# Tuning a minibinder against a winged helix-turn-helix regulator

The target is a winged helix-turn-helix transcriptional regulator from Cognatishimia, and the binder is an 89-residue miniprotein. Every structure and effect described here is a model's prediction, untested by experiment.

Target sequence: MTDQENQGISATNFDIADFIPYRLAVAARAYSEEVAAIYREKFGLSIPEWRVLAHLMKEGKASVRDIEARVTMEKSKVSRAADRLKDRGLLTKRADTMDRRLVHIELTEDGEALMAELIPMVIALQKDFEARLGDDLDGLDRALTRILKDDVK

Starting binder: DLDTPEGFERRMREIAAELRRLGGDPWEKFAFLVARLEDVRRIRSPAFKARFARRLRALAREFIPEMPRQIRFLERILRRAERGEPDSD

In silico complex, binder last:
């Protein structure tokens, strides 16, 4: 009852620090905070706000539904981030004339100016991160590509 | 010096050389081109400013042709920089 039952509950070779999903979560949080420090300090942007702006910079314009699907954020978080960005004059919102539930958003000139300042800074940080990985970068890229190809949720 | 023909052409050669050196990463080239907005802002002559912006748009089409949305973004910010001539400086 003792060791055998404890083995089934608490494996002696299991340590949460070695559990790959946990390690991925910790690593992702650490690097996301490095990026967030740049746009938070420079422009007072939250992570949800940054994700909306980055998506719009890539795609030009999008619906709130499209962003929700792409950035793994709740619809309410996307909508609130878009509202805060609109209140700062960084994007516009308009309801679709055919479906009022569909809201379209697009960067303003001020939003594009802000992104023009951030793009070089964020890409420089990405390049610094790649340089810190050195020879391990290709291995990480292959591993991430395989993980994401399986449509991990 | 960007307001002289010699300084202008030297800067354009430096920019083209850097784009060649950046290799095959189109996002790095795009970010480098976006950062050139600081050069546009420093030019005081409207004629040189417009010429510089025109040359940057041509370089974008040459070096990142696979990124049409990003080229259009760059074209929009450059057009606004051309129109937004700072006065008195």
């Amino acid at each position: 009852m003792t060791d055998q039952e404890n083995q089934g509950i608490s494996a002696t070779n299991f340590d949460i620090a070695d559990f790959i999903p946990y390690r991925l979560a910790v690593a992702a949080r650490a690097y996301s905070e490095e990026v967030a420090a740049i746009y938070r300090e420079k422009f007072g942007l939250s992570i949800p706000e940054w994700r909306v702006l980055a998506h719009l910079m890539k795609e030009g314009k999008a619906s709130v539904r499209d962003i929700e699907a792409r950035v793994t954020m709740e619809k309410s978080k996307v909508s609130r981030a878009a509202d805060r960005l609109k209140d700062r004059g960084l994007l516009t919102k308009r309801a679709d004339t055919m479906d009022r539930r569909l809201v379209h958003i697009e960067l303003t000139e001020d939003g594009e100016a802000l992104m023009a300042e951030l793009i070089p800074m964020v890409i420089a940080l990405q390049k610094d991160f790649e340089a810190r990985l050195g020879d391990d970068l290709d291995g990480l890229d292959r591993a991430l590509t395989r993980i994401l190809k399986d449509d991990v949720k | 010096d960007l307001d002289t023909p010699e300084g202008f052409e030297r800067r354009m050669r430096e920019i083209a050389a850097e784009l060649r050196r950046l290799g095959g990463d189109p996002w790095e080239k795009f970010a480098f081109l976006v950062a050139r907005l600081e050069d546009v802002r420093r030019i005081r002559s409207p004629a040189f400013k417009a010429r510089f912006a025109r040359r940057l748009r041509a370089l974008a089409r040459e070096f990142i042709p696979e990124m049409p949305r990003q080229i259009r973004f760059l074209e929009r910010i450059l057009r606004r920089a051309e129109r937004g001539e700072p006065d008195s400086d």

The binder meets the target mainly through two helices. On helix 2, Trp27, Phe30, Ala31, Val34 and Ala35 cover a nonpolar patch formed by the target's Met57, Ala116, Ile119, Pro120 and Ile123. At its edge, binder residues Asp25 and Glu28 form salt bridges with target Lys127. Helix 4 lays Phe73 on the same patch and turns Arg69, Arg76 and Arg80 toward the target's acidic Glu59, Glu109 and Glu112.

Each step mutates the best design so far and is compared with it. Mutated positions always belong to the binder.

## The nonpolar patch and its charged rim

The first step combines Phe30Ile and Ala31Val on helix 2. Phe30 rests on target Met57 and Ile119, and Ala31 on Ile119 and Ile123. All told, this variant is predicted to bind the target far more weakly, and it is set aside. The model finds no reliable placement for it. Both new side chains branch close to the backbone, which can be awkward in a tightly fitted helix, but their effects cannot be separated.

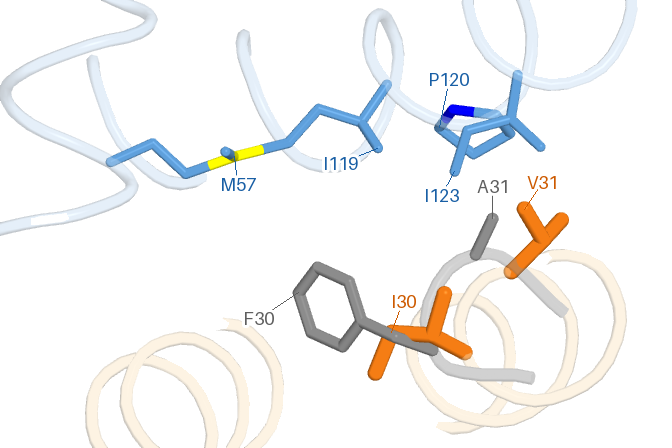
Ala31Val and Phe30Ile beside target Met57, Ile119, Pro120 and Ile123, with old side chains gray, new ones orange and target residues blue. Dashes in these pictures mark polar contacts in a single prediction; a bond that most other predictions lack is treated as absent in the text.

Next come Arg69Tyr, Arg76Glu and Arg80Lys on helix 4. Arg69 hydrogen-bonds to the backbone of target Glu59, while Arg76 and Arg80 form salt bridges with Glu112. For this variant, predicted affinity falls steeply. No dependable complex emerges, and the arginines stay. Removing positive charge and adding a carboxylate opposite an acidic surface is a plausible cause.

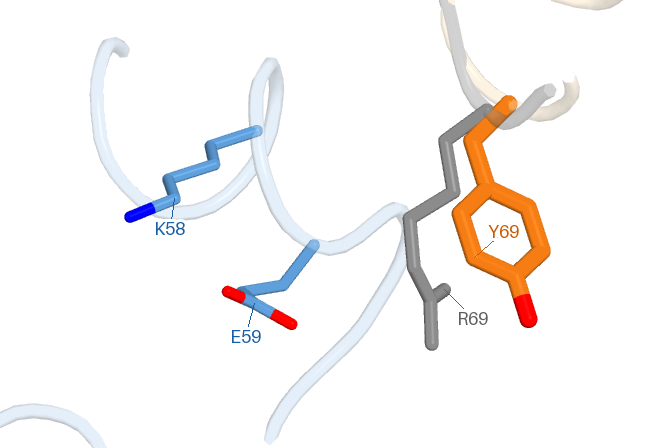
Arg69Tyr near target Lys58 and Glu59, with the variant laid onto the earlier pose.

Phe73Leu and Arg76His follow. Phe73 spans target Met57, Glu112, Ala116 and Ile119, and Arg76 pairs with Glu112. Here's what the two mutations do in the model: they lower affinity sharply, so neither is kept. The binding position becomes uncertain. Histidine is short and mostly neutral, so it probably cannot maintain the salt bridge, though leucine may share the blame.

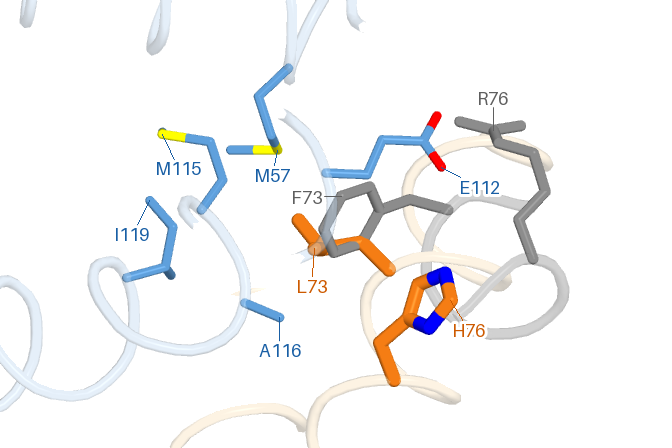
Phe73Leu and Arg76His with target Met57, Glu112, Met115, Ala116 and Ile119.

Phe73Asn changes the same ring on the nonpolar patch, together with Arg83Tyr at a position with no steady target contact. This variant is expected to bind much more weakly and is dropped. It has no trustworthy pose to inspect. A polar amide would be costly to bury against methionine and isoleucine, which makes Asn73 the likelier culprit.

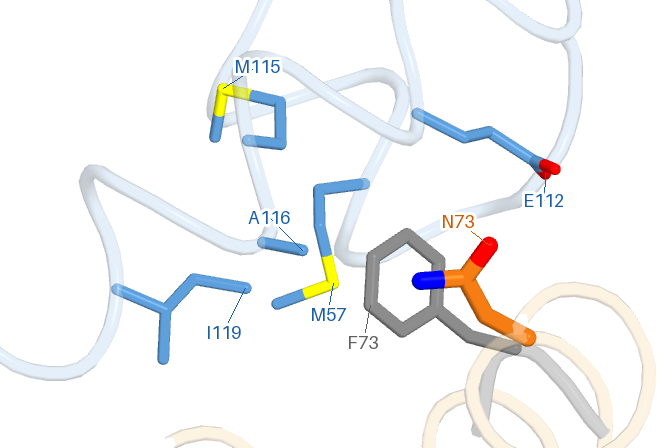
Phe73Asn laid onto the earlier pose, near target Met57, Glu112, Met115, Ala116 and Ile119.

The next step makes Trp27Phe, Glu28Asp and Arg80Lys. Trp27 leans on target Met57, Glu28 pairs with Lys127, and Arg80 lies against Glu109 and Glu112. Computed affinity falls a long way, leaving the starting design in place. The model cannot settle on a binding mode. Each swap preserves the general chemistry but shortens the side chain, so lost reach may be the problem.

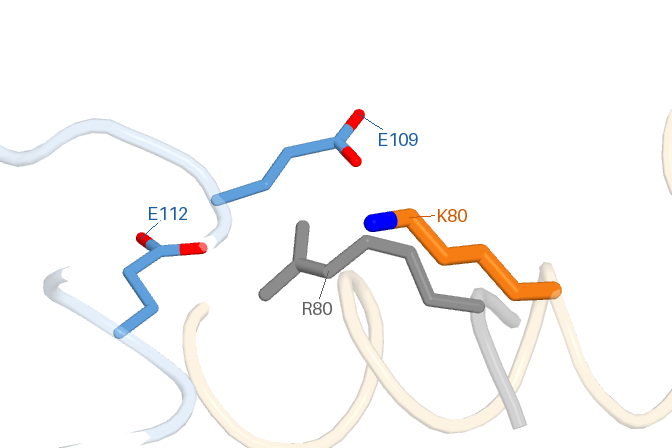
Arg80Lys laid onto the earlier pose, beside target Glu109 and Glu112.

## Helices 2 and 4 around target Ala116

Val34Leu, Phe73Ile and Ile77Val all act near target Ala116. Val34 touches it and Pro120, Phe73 stretches across to Met57 and Ile119, and Ile77 only grazes it and Glu112. Here's what these mutations do to the binder: they raise predicted affinity, and the variant becomes the best design so far.

Leu34 now reaches target Ile119 as well, Ile73 keeps to Met57 and Glu112, and Val77 settles against Glu112 and Ala116. Arg80 gains a salt bridge with target Asp110 and contact with Ala113, although Trp27 loses Met57 and Phe30 loses Ile119. Moving bulk from helix 4 to helix 2 may seat the binder better, but the credit belongs to the set.

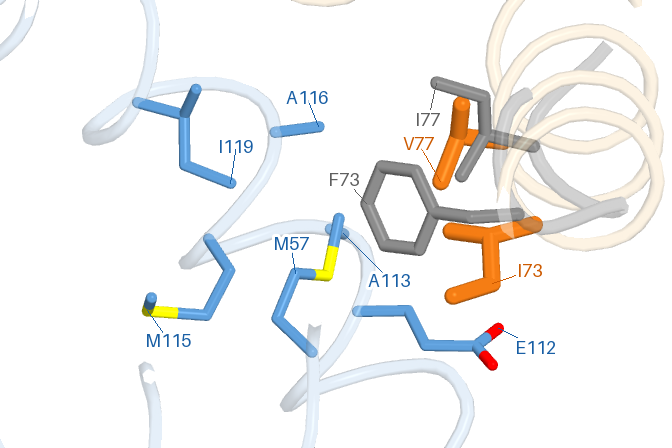
Phe73Ile and Ile77Val with target Met57, Glu112, Ala113, Met115, Ala116 and Ile119.

## The flanks and center of the interface

Glu28Arg and Gln70Glu alter opposite flanks. Glu28 pairs with target Lys127, and Gln70 hydrogen-bonds to the backbone of Met57 and Lys58. All told, the variant is predicted to bind far more weakly, and it is discarded. No credible pose is found. Arginine would face a like charge, and glutamate lacks glutamine's hydrogen-bond donor, so either could be responsible.

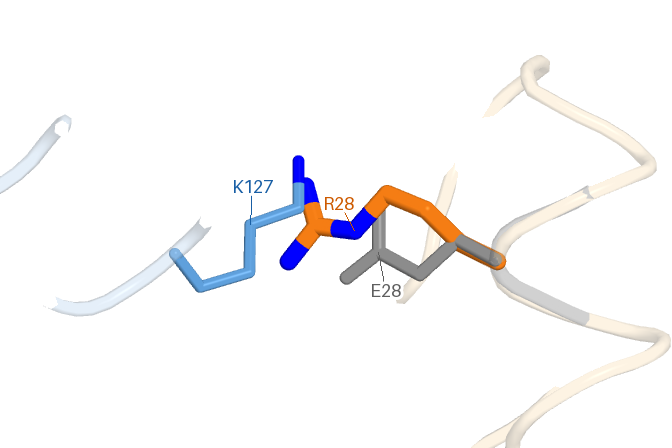
Glu28Arg laid onto the earlier pose, next to target Lys127.

Arg69Ala comes with Ile73Phe, which restores the original ring. Arg69 currently hydrogen-bonds to the backbone of target Lys58 and Glu59, and Ile73 touches Met57 and Glu112. Modelled affinity falls, and the pair is not kept. Ala69 merely brushes Lys58. Phe73 regains target Ala116 and helix 2 picks up some contacts, but Val77 loses Ala116, Ala35 loses Pro120, and Arg80 loses Asp110. The added packing apparently fails to offset these losses and the missing hydrogen bonds.

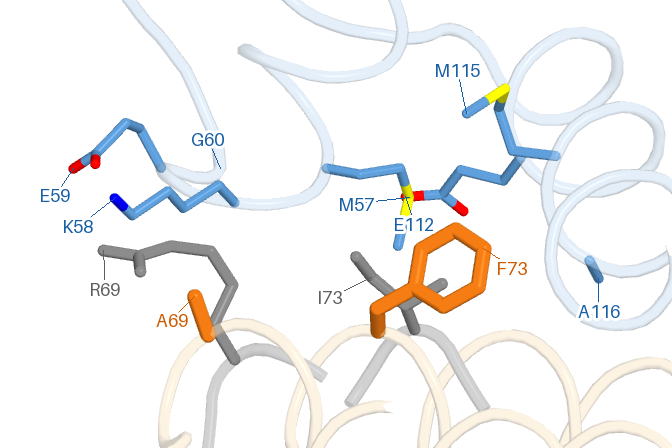
Ile73Phe and Arg69Ala with target Met57, Lys58, Glu59, Gly60, Glu112, Met115 and Ala116.

Leu34Phe enlarges the side chain nestled among target Ala116, Ile119 and Pro120. Here's what it does: it lowers predicted affinity drastically, so leucine stays. The model no longer places the binder with any certainty. A site that accommodates valine or leucine is probably too shallow for a rigid ring.

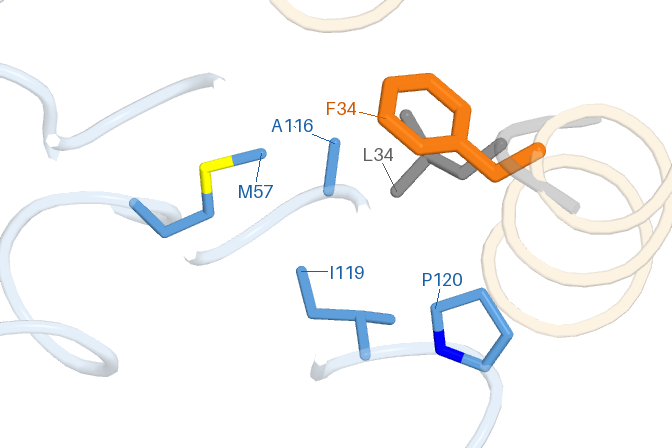
Leu34Phe with target Met57, Ala116, Ile119 and Pro120.

Glu28Tyr, Gln70Pro and Arg76Lys replace the residues that engage target Lys127, the Met57 and Lys58 backbone, and Glu112, respectively. This variant is expected to bind much more weakly and is left behind. Tyr28 lies along target Ile123, Gln126 and Lys127 and hydrogen-bonds to Glu130, while Lys76 retains the salt bridge. However, the charge pair with Lys127 is gone, and Pro70 makes only glancing contact. Proline cannot donate a hydrogen bond and can distort a helix, so it may outweigh the new contacts.

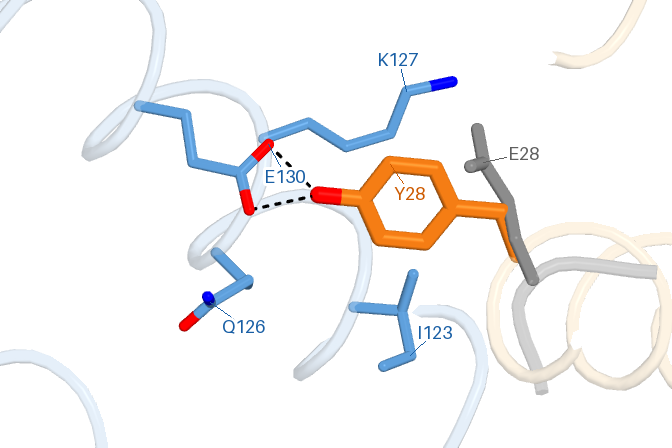
Glu28Tyr with target Ile123, Gln126, Lys127 and Glu130.

## Helix 2 beside target Met57 and Pro120

Phe30Leu trims a ring that now rests only on target Met57. For this variant, predicted affinity rises, and it becomes the best design so far. Leu30 itself hardly meets Met57, but Trp27 regains its contact there. The smaller side chain may let the tryptophan settle. Isoleucine at this position came with Ala31Val and in a different background, so the two are not directly comparable.

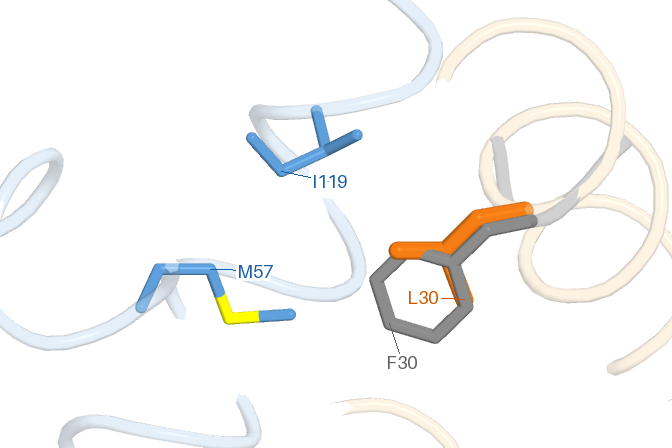
Phe30Leu with target Met57 and Ile119.

Ala35Ser is paired with Phe48Leu. Ala35 touches target Pro120, whereas Phe48, on helix 3, has no steady contact with the target. Here's what the pair does: it raises computed affinity, and both mutations are carried forward. Ser35 only skims Pro120, and Leu48 still makes no lasting contact. The contacts do not explain this gain, and neither mutation is tested alone.

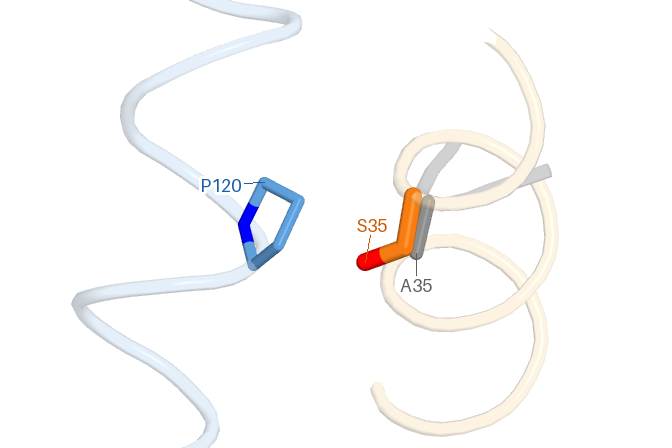
Ala35Ser beside target Pro120.

## Backbone contacts and close packing

Arg69Met replaces the arginine that hydrogen-bonds to the backbone of target Lys58 and Glu59 and lies against Glu59 and Gly60. All told, the Arg69Met variant is predicted to bind more weakly, so arginine is retained. Methionine covers the same stretch but forms none of those hydrogen bonds. This suggests that the position needs arginine's charged, hydrogen-bonding tip, in keeping with the alanine and tyrosine variants.

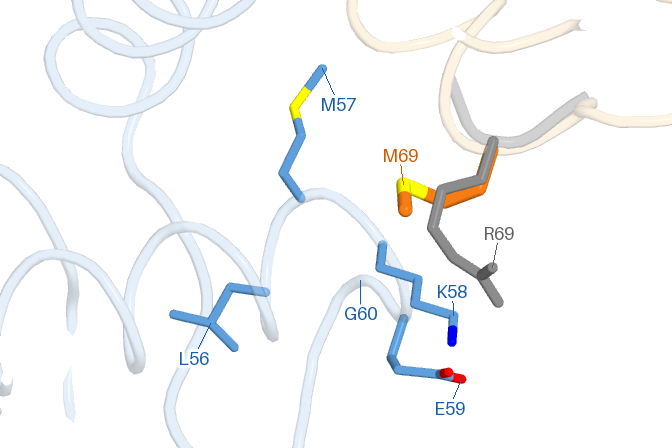
Arg69Met with target Leu56, Met57, Lys58, Glu59 and Gly60.

Ala31Gly removes the methyl group that sits against target Pro120 and Ile123. Modelled affinity falls steeply, and alanine stays. Glycine makes only faint contact with the patch, and across the interface Arg69 loses its hydrogen bond to target Lys58. The likely costs are a gap in the packing and a less stable helix.

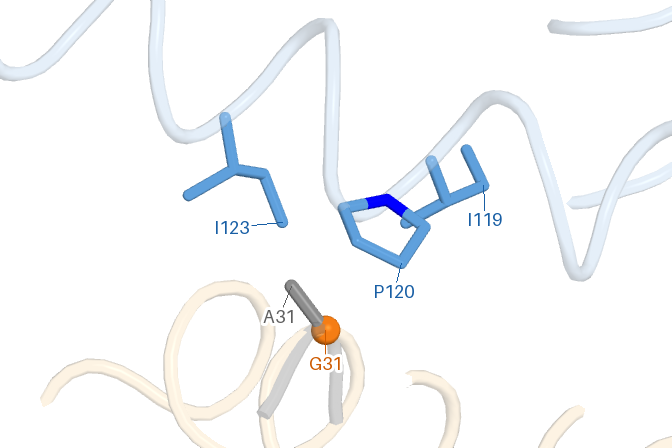
Ala31Gly with target Ile119, Pro120 and Ile123.

Gln70Glu now appears alone, changing the amide that hydrogen-bonds to the backbone of target Met57 and Lys58. Here's what it does to the binder: it lowers predicted affinity greatly, and it is rejected. No convincing complex forms in the model. The two side chains are nearly the same shape, so the likely cause is a hydrogen-bond donor giving way to a negative charge beside backbone carbonyls. This could also account for the earlier result with Glu28Arg, leaving that mutation's own effect unknown.

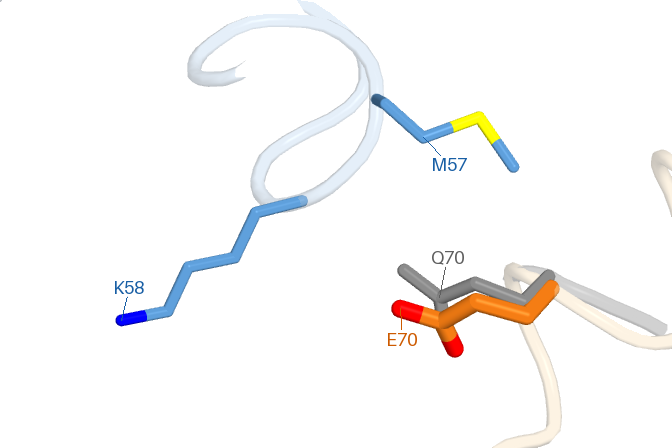
Gln70Glu beside target Met57 and Lys58.

Ala31Ile, Arg76Lys and Asp87Arg come next. Ala31 fits against target Pro120 and Ile123, Arg76 pairs with Glu112, and Asp87, in a loop, lies near the like-charged Glu117. The variant is expected to bind far more weakly and is not adopted. Its placement is unreliable, even though Arg87 should in principle suit Glu117. Crowding at position 31 is a reasonable suspect, as with valine, but is not isolated.

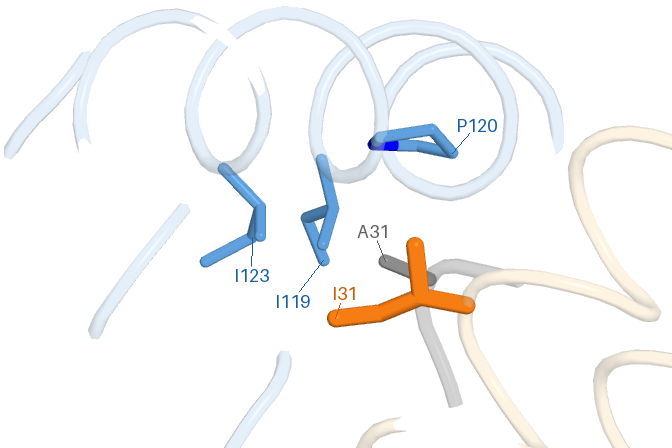
Ala31Ile with target Ile119, Pro120 and Ile123.

Another step combines Arg69Ala, Ile73Glu and Asp87Asn. These positions supply the hydrogen bonds to target Lys58 and Glu59, the packing against Met57 and Glu112, and the contact with Glu117. Predicted affinity falls sharply, and the best design so far stands. The model gives no firm pose. Losing Arg69 while placing a carboxylate between a methionine and a glutamate probably overwhelms any benefit from neutralizing Asp87.

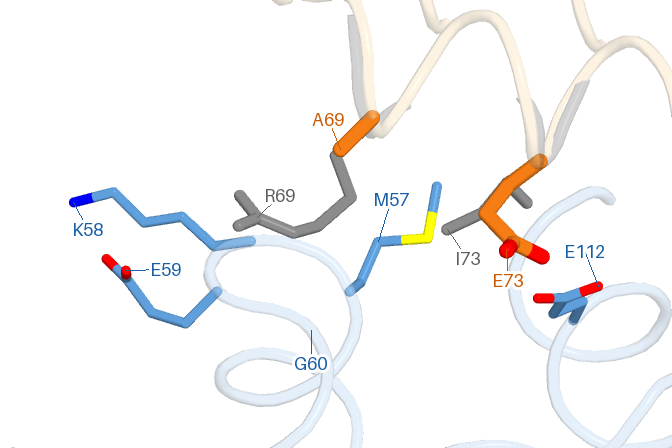
Arg69Ala and Ile73Glu laid onto the earlier pose, with target Met57, Lys58, Glu59, Gly60 and Glu112.

## What the target asks of a binder

The best design overall carries Phe30Leu, Val34Leu, Ala35Ser, Phe48Leu, Phe73Ile and Ile77Val. It is predicted to bind far better than the starting design, with a confidently modelled interface.

Final binder: DLDTPEGFERRMREIAAELRRLGGDPWEKLAFLLSRLEDVRRIRSPALKARFARRLRALAREFIPEMPRQIRILERVLRRAERGEPDSD

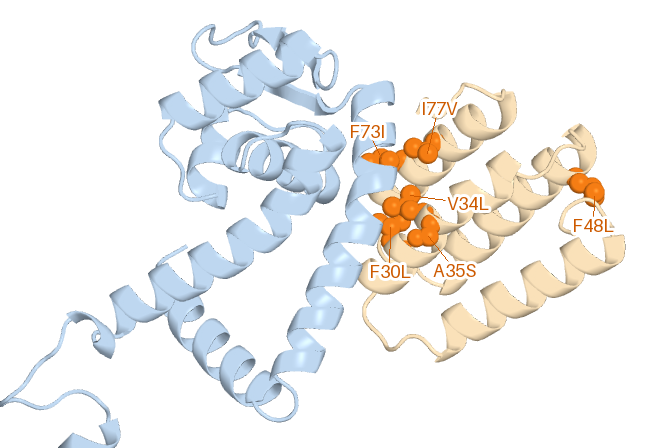
The final complex, with the target pale blue, the binder pale orange and side chains that differ from the start as orange spheres.

On the target's nonpolar patch, the predictions favor modest, closely fitted side chains: alanine at binder position 31, leucine at 30, and Leu34, Ile73 and Val77 as a set, with Trp27 against target Met57. Ser35 and Leu48 are favored together, for reasons that remain unclear.

Around the rim, they favor hydrogen-bond donors at Arg69 and Gln70 for the target backbone from Met57 to Glu59. The best design also places Arg76, Arg80 and Arg83 opposite target Glu112, Asp110 and Glu109, and Glu28 opposite Lys127, although none of these pairings is tested alone.

The clearest things to avoid, by these predictions, are glycine at 31, phenylalanine at 34, glutamate at 70 and loss of the arginine at 69. Combined mutations also argue, less directly, against branched side chains at 31, polar ones at 73 and removal of the positive charge at 76.